# Designing a minibinder against CheX

The target is the chemotaxis protein CheX from Desulfosarcina.

Target sequence: MDKNLLLEAMKASISEVLETMFFMPVDFGPTDEKSAESIATINPVAARLEFSGSEKGCFHLQVPEALARNISADFMGIDPTRLTRDDVTGTVNEMINMLAGNTLSHYDPTVAFDLSVPEKVPAEKQPPERTGASAMVRLHIQTLDNRMLLAVTFRE

Starting binder sequence: SRPRERLREKIFEIFARLNDRQLERLKDLFEFALEAFEEAAAEDDDDGSSERARQHRERLEFFLEVYDEYRAEQQ

The predicted pose of the binder on its target:
Amino acid sequence: MDKNLLLEAMKASISEVLETMFFMPVDFGPTDEKSAESIATINPVAARLEFSGSEKGCFHLQVPEALARNISADFMGIDPTRLTRDDVTGTVNEMINMLAGNTLSHYDPTVAFDLSVPEKVPAEKQPPERTGASAMVRLHIQTLDNRMLLAVTFRE
Amino acid sequence: SRPRERLREKIFEIFARLNDRQLERLKDLFEFALEAFEEAAAEDDDDGSSERARQHRERLEFFLEVYDEYRAEQQ
Repeated sequence: MDKNLLLEAMKASISEVLETMFFMPVDFGPTDEKSAESIATINPVAARLEFSGSEKGCFHLQVPEALARNISADFMGIDPTRLTRDDVTGTVNEMINMLAGNTLSHYDPTVAFDLSVPEKVPAEKQPPERTGASAMVRLHIQTLDNRMLLAVTFRE
Repeated sequence: SRPRERLREKIFEIFARLNDRQLERLKDLFEFALEAFEEAAAEDDDDGSSERARQHRERLEFFLEVYDEYRAEQQ
């Protein structure tokens, strides 16, 4: 796994998908673990998606509940107070779906990866902000007034 | 227009990086969102968001139109 190439692929994918499909301009914050430690998200809407092929691993997407609700409301064109939990989680699941496919395509355009169906992650099962997994790459995504986290773990 | 055509091309590129299962799920989301929007708009009758509601409907319809064009070109 080439960490710098992966980070660039993640940034490209996030910018393209969020700006094109959700009309959300983004910027990127610090990528080291110390900076990530200071930004704990309590009870986010989270999803994971597994991939396999020449390499295998998992994507994790964490979106603060307020942001996830606003993204979903804007996408659905309805008042945030009318959203169901399934609307919000469905939106986040399709976000990680597009982000994973686009990230892997940017990372290695010569290989077709198999991608799982996105699944909701309960708050108690979310990966810790600081993990012992040496293969995890984290990218904090800054929006206008909030932020979200995309992480990728590679396995052998 | 040129901005609309550029948006279509960007959406095509995003779709091209998804597999068939992911594309079908995305189509389902667009259709569900349009149905949910139309139900909510019917209940909100004349609340001053008529122009915004129309623009939003056109956006979802555009995503579905681009989806259909993309899938037709794959065949």

Every structure and binding outcome described here is a computed prediction, not a laboratory measurement.

## Mutant 1

The binder changes A to V at position 40, which grazes target I78 and R82, and F to H at position 63, which rests against target M21, F23 and F75. The mutant comes out far behind the starting design in the prediction, with no reliable bound structure. A polar ring may suit that hydrophobic patch poorly, though valine could also contribute.

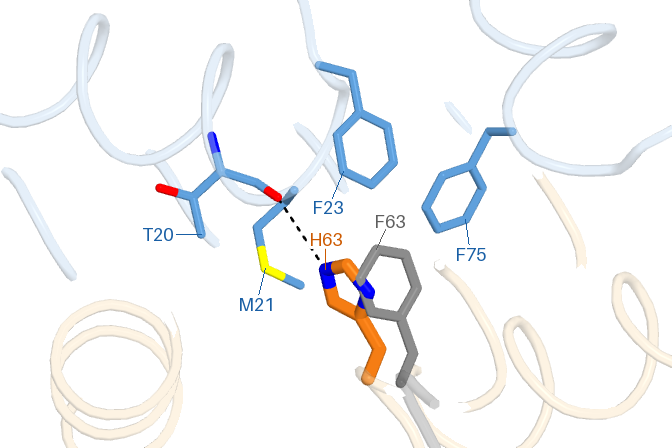
F to H at binder position 63 near target M21, F23 and F75, with the old side chain gray, the new one orange and target residues blue. These views use one predicted model apiece and draw its polar contacts as dashes; the discussion ignores those that don't recur across predictions.

## Mutant 2

The substitutions are R to K at position 25 and R to N at position 59, where the arginines form salt bridges with target E94 and D74, respectively. Predicted binding weakens sharply, and the binder's placement becomes uncertain. Lysine keeps the charge and asparagine drops it, but no dependable contacts are available to explain the loss.

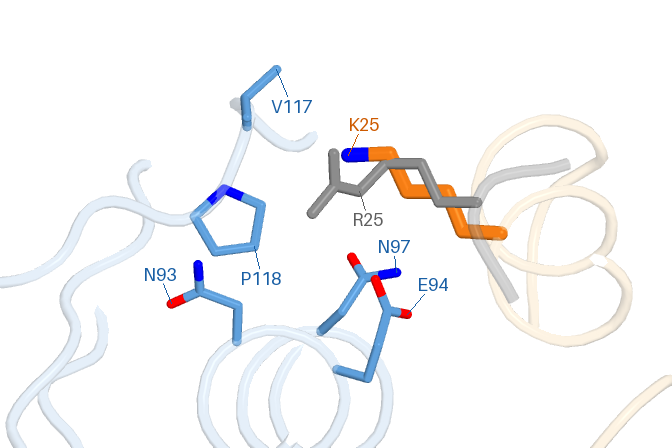
R to K at binder position 25, with target E94, N97 and P118.

## Mutant 3

This mutant takes K to Q at position 10, which brushes target T20, and F to I at position 37, which lies against target G77. It is expected to reduce affinity. Both contacts persist, but binder H56 loses hydrogen bonds to the backbone of target F75 and M76, suggesting an indirect disturbance.

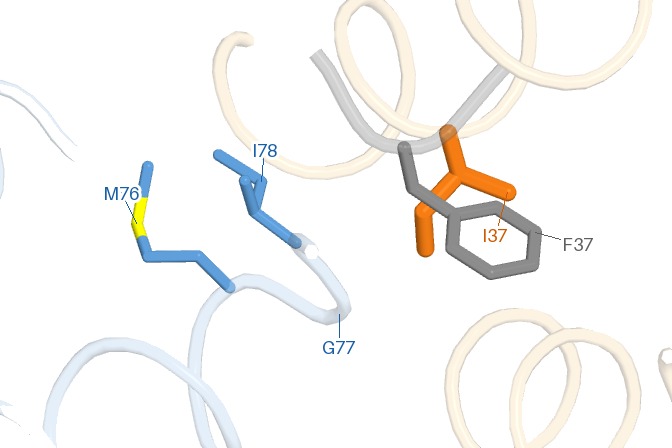
F to I at binder position 37, with target M76, G77 and I78.

## Mutant 4

The changes are I to F at position 14, F to I at position 15 and A to L at position 40. Binder I14 nestles against target V17, T20 and M21, while the other two make only glancing contact. The prediction puts this mutant far behind and yields no trustworthy complex. Larger side chains at 14 or 40 may crowd the interface.

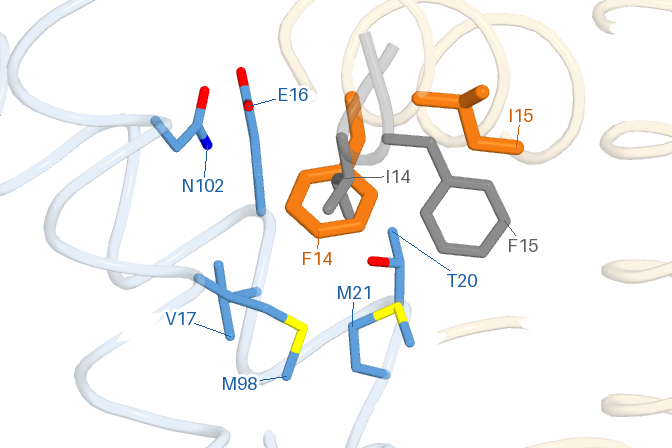
I to F at binder position 14 and F to I at 15, with target V17, T20 and M21.

## Mutant 5

Here the binder takes R to Y at position 59, which contacts target F23 and D74, and L to W at position 60, which skims target F75. Expected affinity falls steeply, and no binding mode is convincing. The two bulky rings may be hard to accommodate side by side.

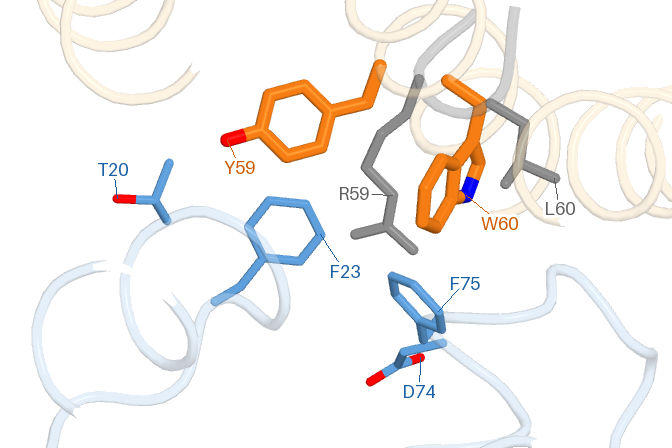
R to Y at binder position 59 and L to W at 60, with target F23, D74 and F75.

## Mutant 6

The substitutions are R to E at position 17 and L to E at position 26. Binder R17 pairs with target E16 and hydrogen-bonds to target N102, while binder L26 covers target M98. The pair is predicted to weaken binding greatly, leaving the complex ill-defined. Plausibly, one glutamate repels target E16 and the other puts charge against a hydrophobic surface.

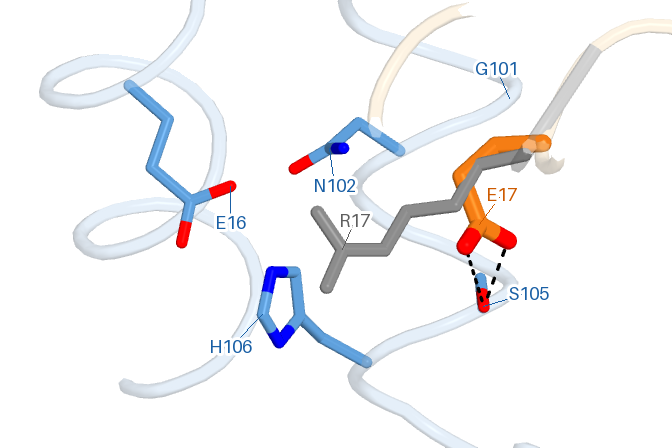
R to E at binder position 17, with target E16, N102 and H106.

## Mutant 7

This mutant combines R to H at position 25, F to I at position 30 and D to S at position 44. Binder R25 and D44 form salt bridges with target E94 and R82, and binder F30 sits on target M21 and F75. It comes out behind in the prediction. The histidine keeps only a hydrogen bond to target E94, the isoleucine scarcely reaches target F75, and the serine has no lasting contact. Any of these losses could matter.

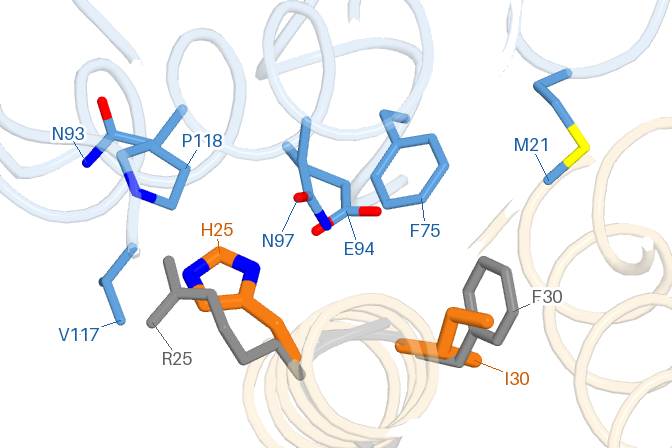
R to H at binder position 25 and F to I at 30, with target M21, F75 and E94.

## Mutant 8

The binder changes I to A at position 11, which touches target M21, and A to E at position 40, close to target I78 and R82. Modelled binding is much weaker, with no dependable docking arrangement. Less cover for the methionine, or more bulk at 40, may outweigh any attraction to target R82.

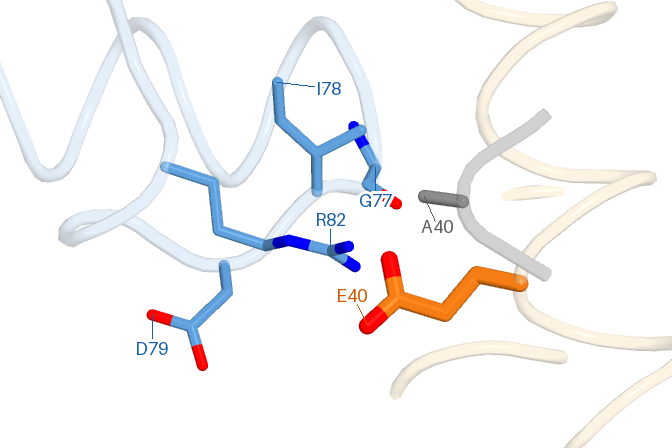
A to E at binder position 40, with target I78, D79 and R82.

## Mutant 9

The substitutions are L to F at position 29, which contacts target F75 and E94, and F to Y at position 37, beside target G77. Together they are predicted to strengthen binding, and this becomes the best design so far. Binder F29 keeps leucine's partners and also reaches target G90 and T91, whereas Y37 touches the target only lightly. The broader ring at 29 probably fills the surface better, although it is not tested alone.

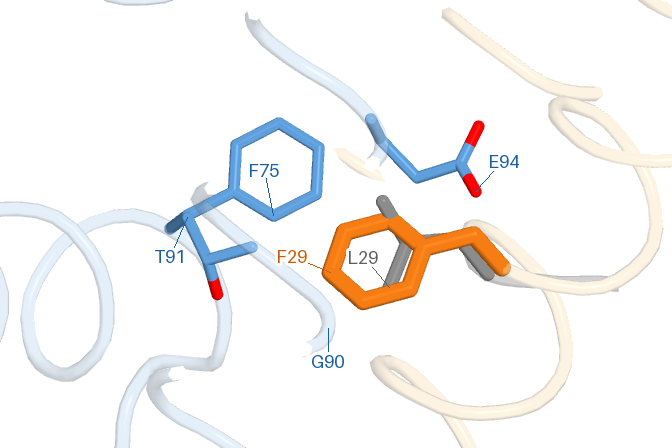
L to F at binder position 29, with target F75, G90, T91 and E94.

## Mutant 10

Next come A to L at position 33, against target F75 and M76, and F to I at position 63, against target M21 and F75. The result falls behind the best design so far in the prediction. Leucine keeps alanine's partners, but binder positions 29, 30 and 63 all lose target F75. Extra bulk at 33 may push them away, or the missing ring at 63 may loosen the cluster.

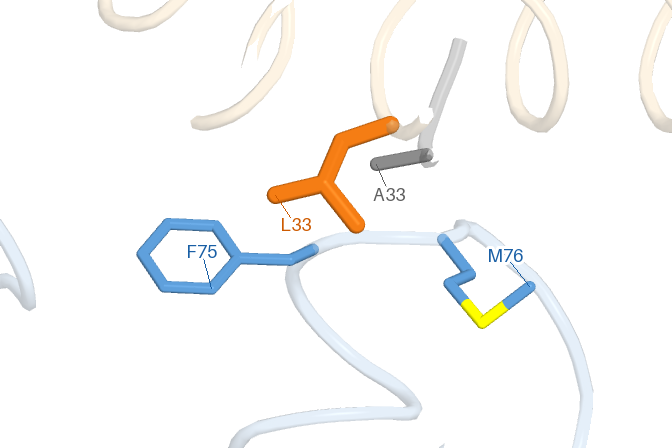
A to L at binder position 33, with target F75 and M76.

## Mutant 11

The changes are D to V at position 47, which has no stable target contact, and H to K at position 56, which lies along target D74, F75 and G77 and hydrogen-bonds to the D74 backbone. This mutant is expected to enhance affinity, so both substitutions are carried forward. Binder K56 forms a salt bridge with target D74, and V47 grazes target R82. The new charge pair is a likely reason, though removing an acid at 47 may also help.

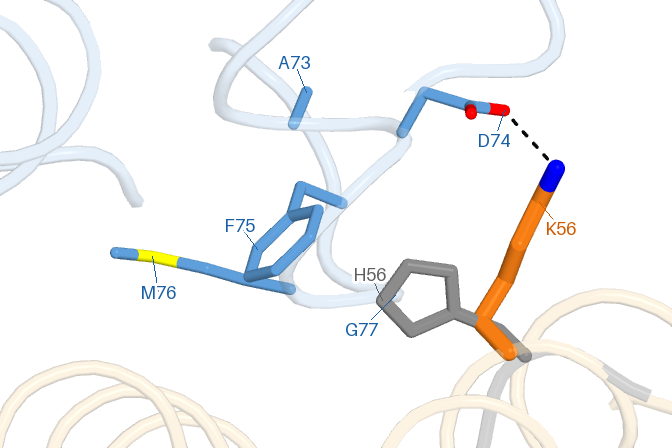
H to K at binder position 56, with target D74, F75 and G77.

## Mutant 12

The binder takes R to K at position 25, which pairs with target E94 and touches target P118, and A to E at position 53, marginally near target G77. Predicted binding is essentially unchanged, and neither substitution is kept. Lysine preserves the salt bridge and the glutamate makes no persistent contact, suggesting that either positive residue can serve at 25.

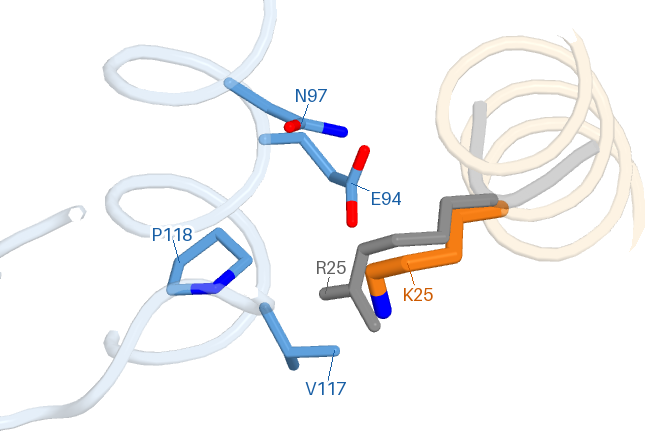
R to K at binder position 25, with target E94, V117 and P118.

## Mutant 13

This mutant has N to Q at position 19, R to H at position 21 and R to K at position 52. Binder N19 brushes target F113 and L115, R21 hydrogen-bonds to the target L115 backbone, and R52 pairs with target D74. It comes out ahead in the prediction and becomes the best design so far. The histidine keeps the backbone bond, the glutamine adds one to target F113, and the lysine loses the salt bridge. Glutamine's longer reach may help, but the contacts do not settle the cause.

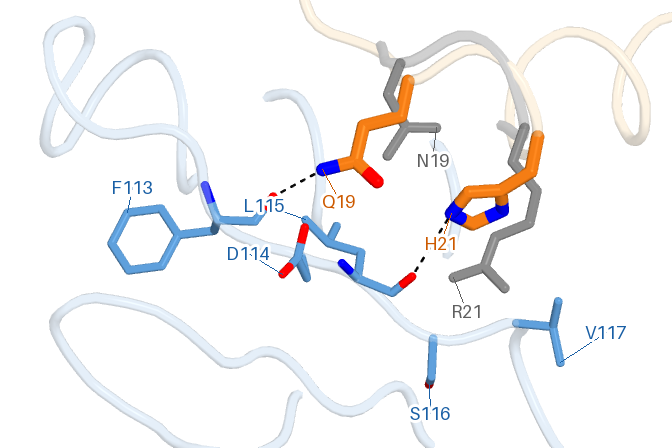
N to Q at binder position 19 and R to H at 21, with target F113 and L115.

## Mutant 14

The substitutions are L to F at position 18, Q to N at position 22 and R to D at position 25. Binder L18 lies on target M98 and G101, Q22 hydrogen-bonds extensively with target N97, and R25 pairs with target E94. A large drop in affinity is predicted. The phenylalanine loses target G101, the shorter asparagine keeps only part of the bonding, and the aspartate hardly meets target E94. Replacing a salt bridge with like charges probably adds to the cost.

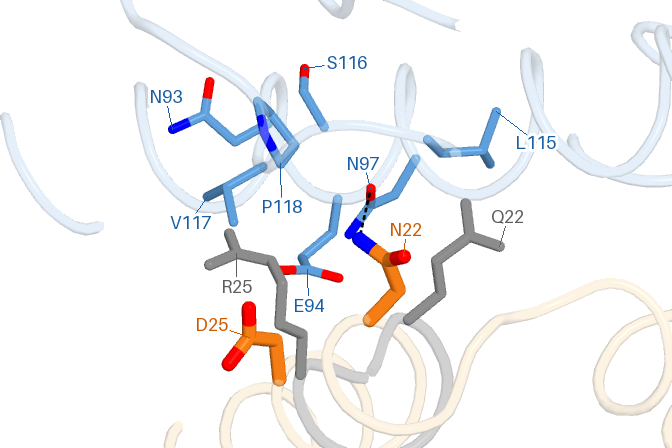
Q to N at binder position 22 and R to D at 25, with target E94 and N97.

## Mutant 15

The changes are F to S at position 29, A to I at position 36 and L to W at position 60. Binder F29 spans target F75, M76, G90, T91 and E94, A36 skims target M76 and I78, and L60 contacts target F75. This mutant lands far behind in the prediction. The isoleucine meets target G77 and the tryptophan retains target F75, but serine keeps only F75 of the ring's partners. That lost packing is a likely contributor.

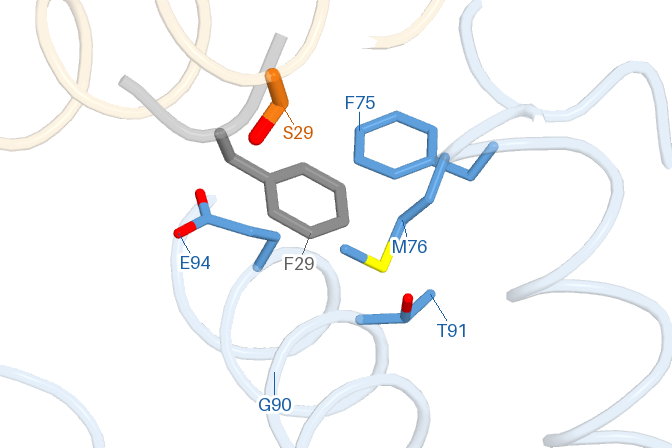
F to S at binder position 29, with target F75, M76, G90, T91 and E94.

## Mutant 16

The binder changes I to A at position 14, against target V17, T20 and M21, and L to I at position 60, against target F75. Binding is predicted to weaken greatly. Both new residues make only faint contact, and binder R17 loses its hydrogen bond to target N102. Alanine seems too small for its site, and isoleucine's different branching may also fit poorly.

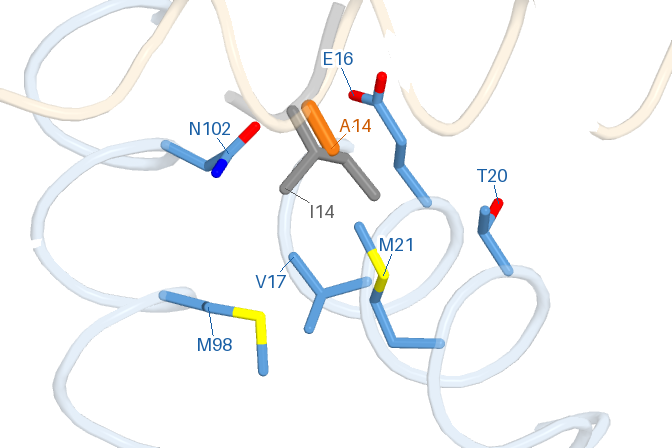
I to A at binder position 14, with target V17, T20, M21 and N102.

## Mutant 17

This mutant combines A to G at position 53, R to N at position 59 and E to D at position 73. Binder A53 grazes target G77, R59 contacts target F23 and pairs with D74, and E73 has no regular partner. It comes out about level in the prediction and is not adopted. Asparagine keeps target F23 but loses the salt bridge. Binder K56, absent from mutant 2, may now make that bridge dispensable.

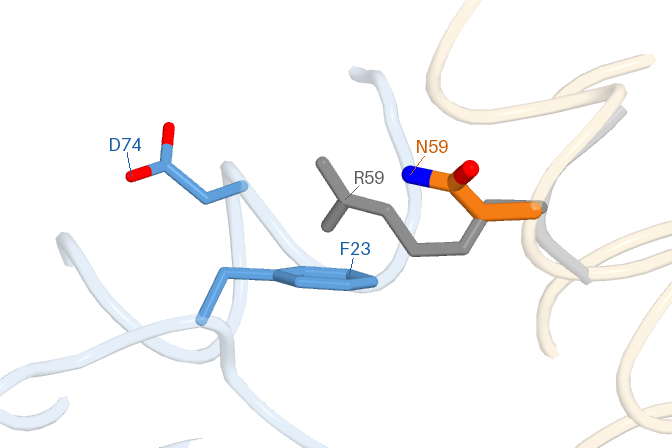
R to N at binder position 59, with target F23 and D74.

## Mutant 18

The substitutions are R to I at position 25, A to W at position 36 and R to Y at position 59. The arginines pair with target E94 and D74, respectively, and the alanine lightly touches target M76 and I78. Expected affinity is much reduced. The tryptophan rests on target I78 and the tyrosine hydrogen-bonds to the target M21 backbone, but both salt bridges vanish. Given mutant 17, lost charge at 25 or added bulk is more suspect than lost charge at 59.

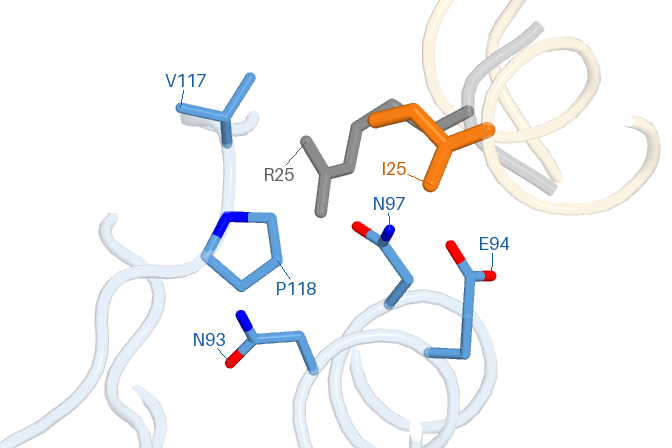
R to I at binder position 25, with target E94, V117 and P118.

## Mutant 19

The binder takes Q to M at position 19, which hydrogen-bonds to the target F113 backbone, and A to E at position 53, near target G77. The prediction shows no appreciable change, and neither substitution is kept. Methionine lies against target D114 and L115, perhaps making up for the lost hydrogen bond, while the glutamate stays peripheral.

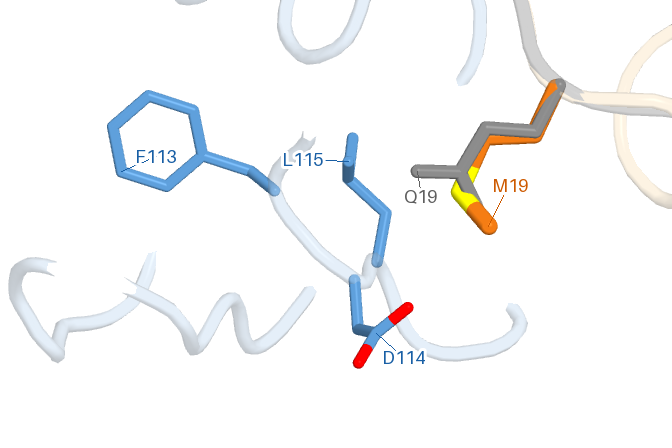
Q to M at binder position 19, with target F113, D114 and L115.

## What the predictions favor

The best design overall is mutant 13, which also carries the substitutions of mutants 9 and 11. It comes out far ahead of the start in the prediction, with a confidently modelled interface.

Final binder sequence: SRPRERLREKIFEIFARLQDHQLERLKDFFEFALEAYEEAAAEDDDVGSSEKARQKRERLEFFLEVYDEYRAEQQ

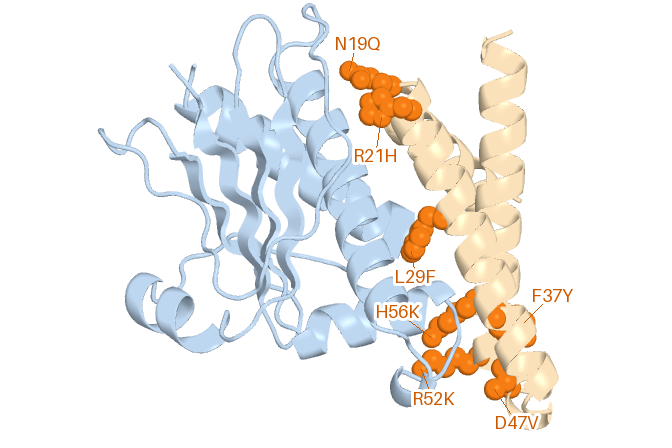
The final complex, with the target pale blue, the binder pale orange and side chains that differ from the start as orange spheres.

Because substitutions always come in groups, preferences at single positions are inferences. The predictions favor a close hydrophobic fit over target M21, F75, M76 and M98. The binder supplies it with isoleucines at 11 and 14, leucines at 18, 26 and 60, phenylalanines at 29, 30 and 63, and a small alanine at 33.

Around this core, they favor positive binder side chains facing the target's acids: R17 at E16, arginine or lysine at position 25 for E94, and K56 at D74. Binder Q22 hydrogen-bonds with target N97, and H21 with the target L115 backbone. Position 19 accepts glutamine or methionine, and position 53 tolerates glycine or glutamate.

The predictions argue against acids at binder positions 17, 25 and 26, smaller side chains at 11, 14, 29, 30 and 63, and added bulk at 33, 36, 40 and 60.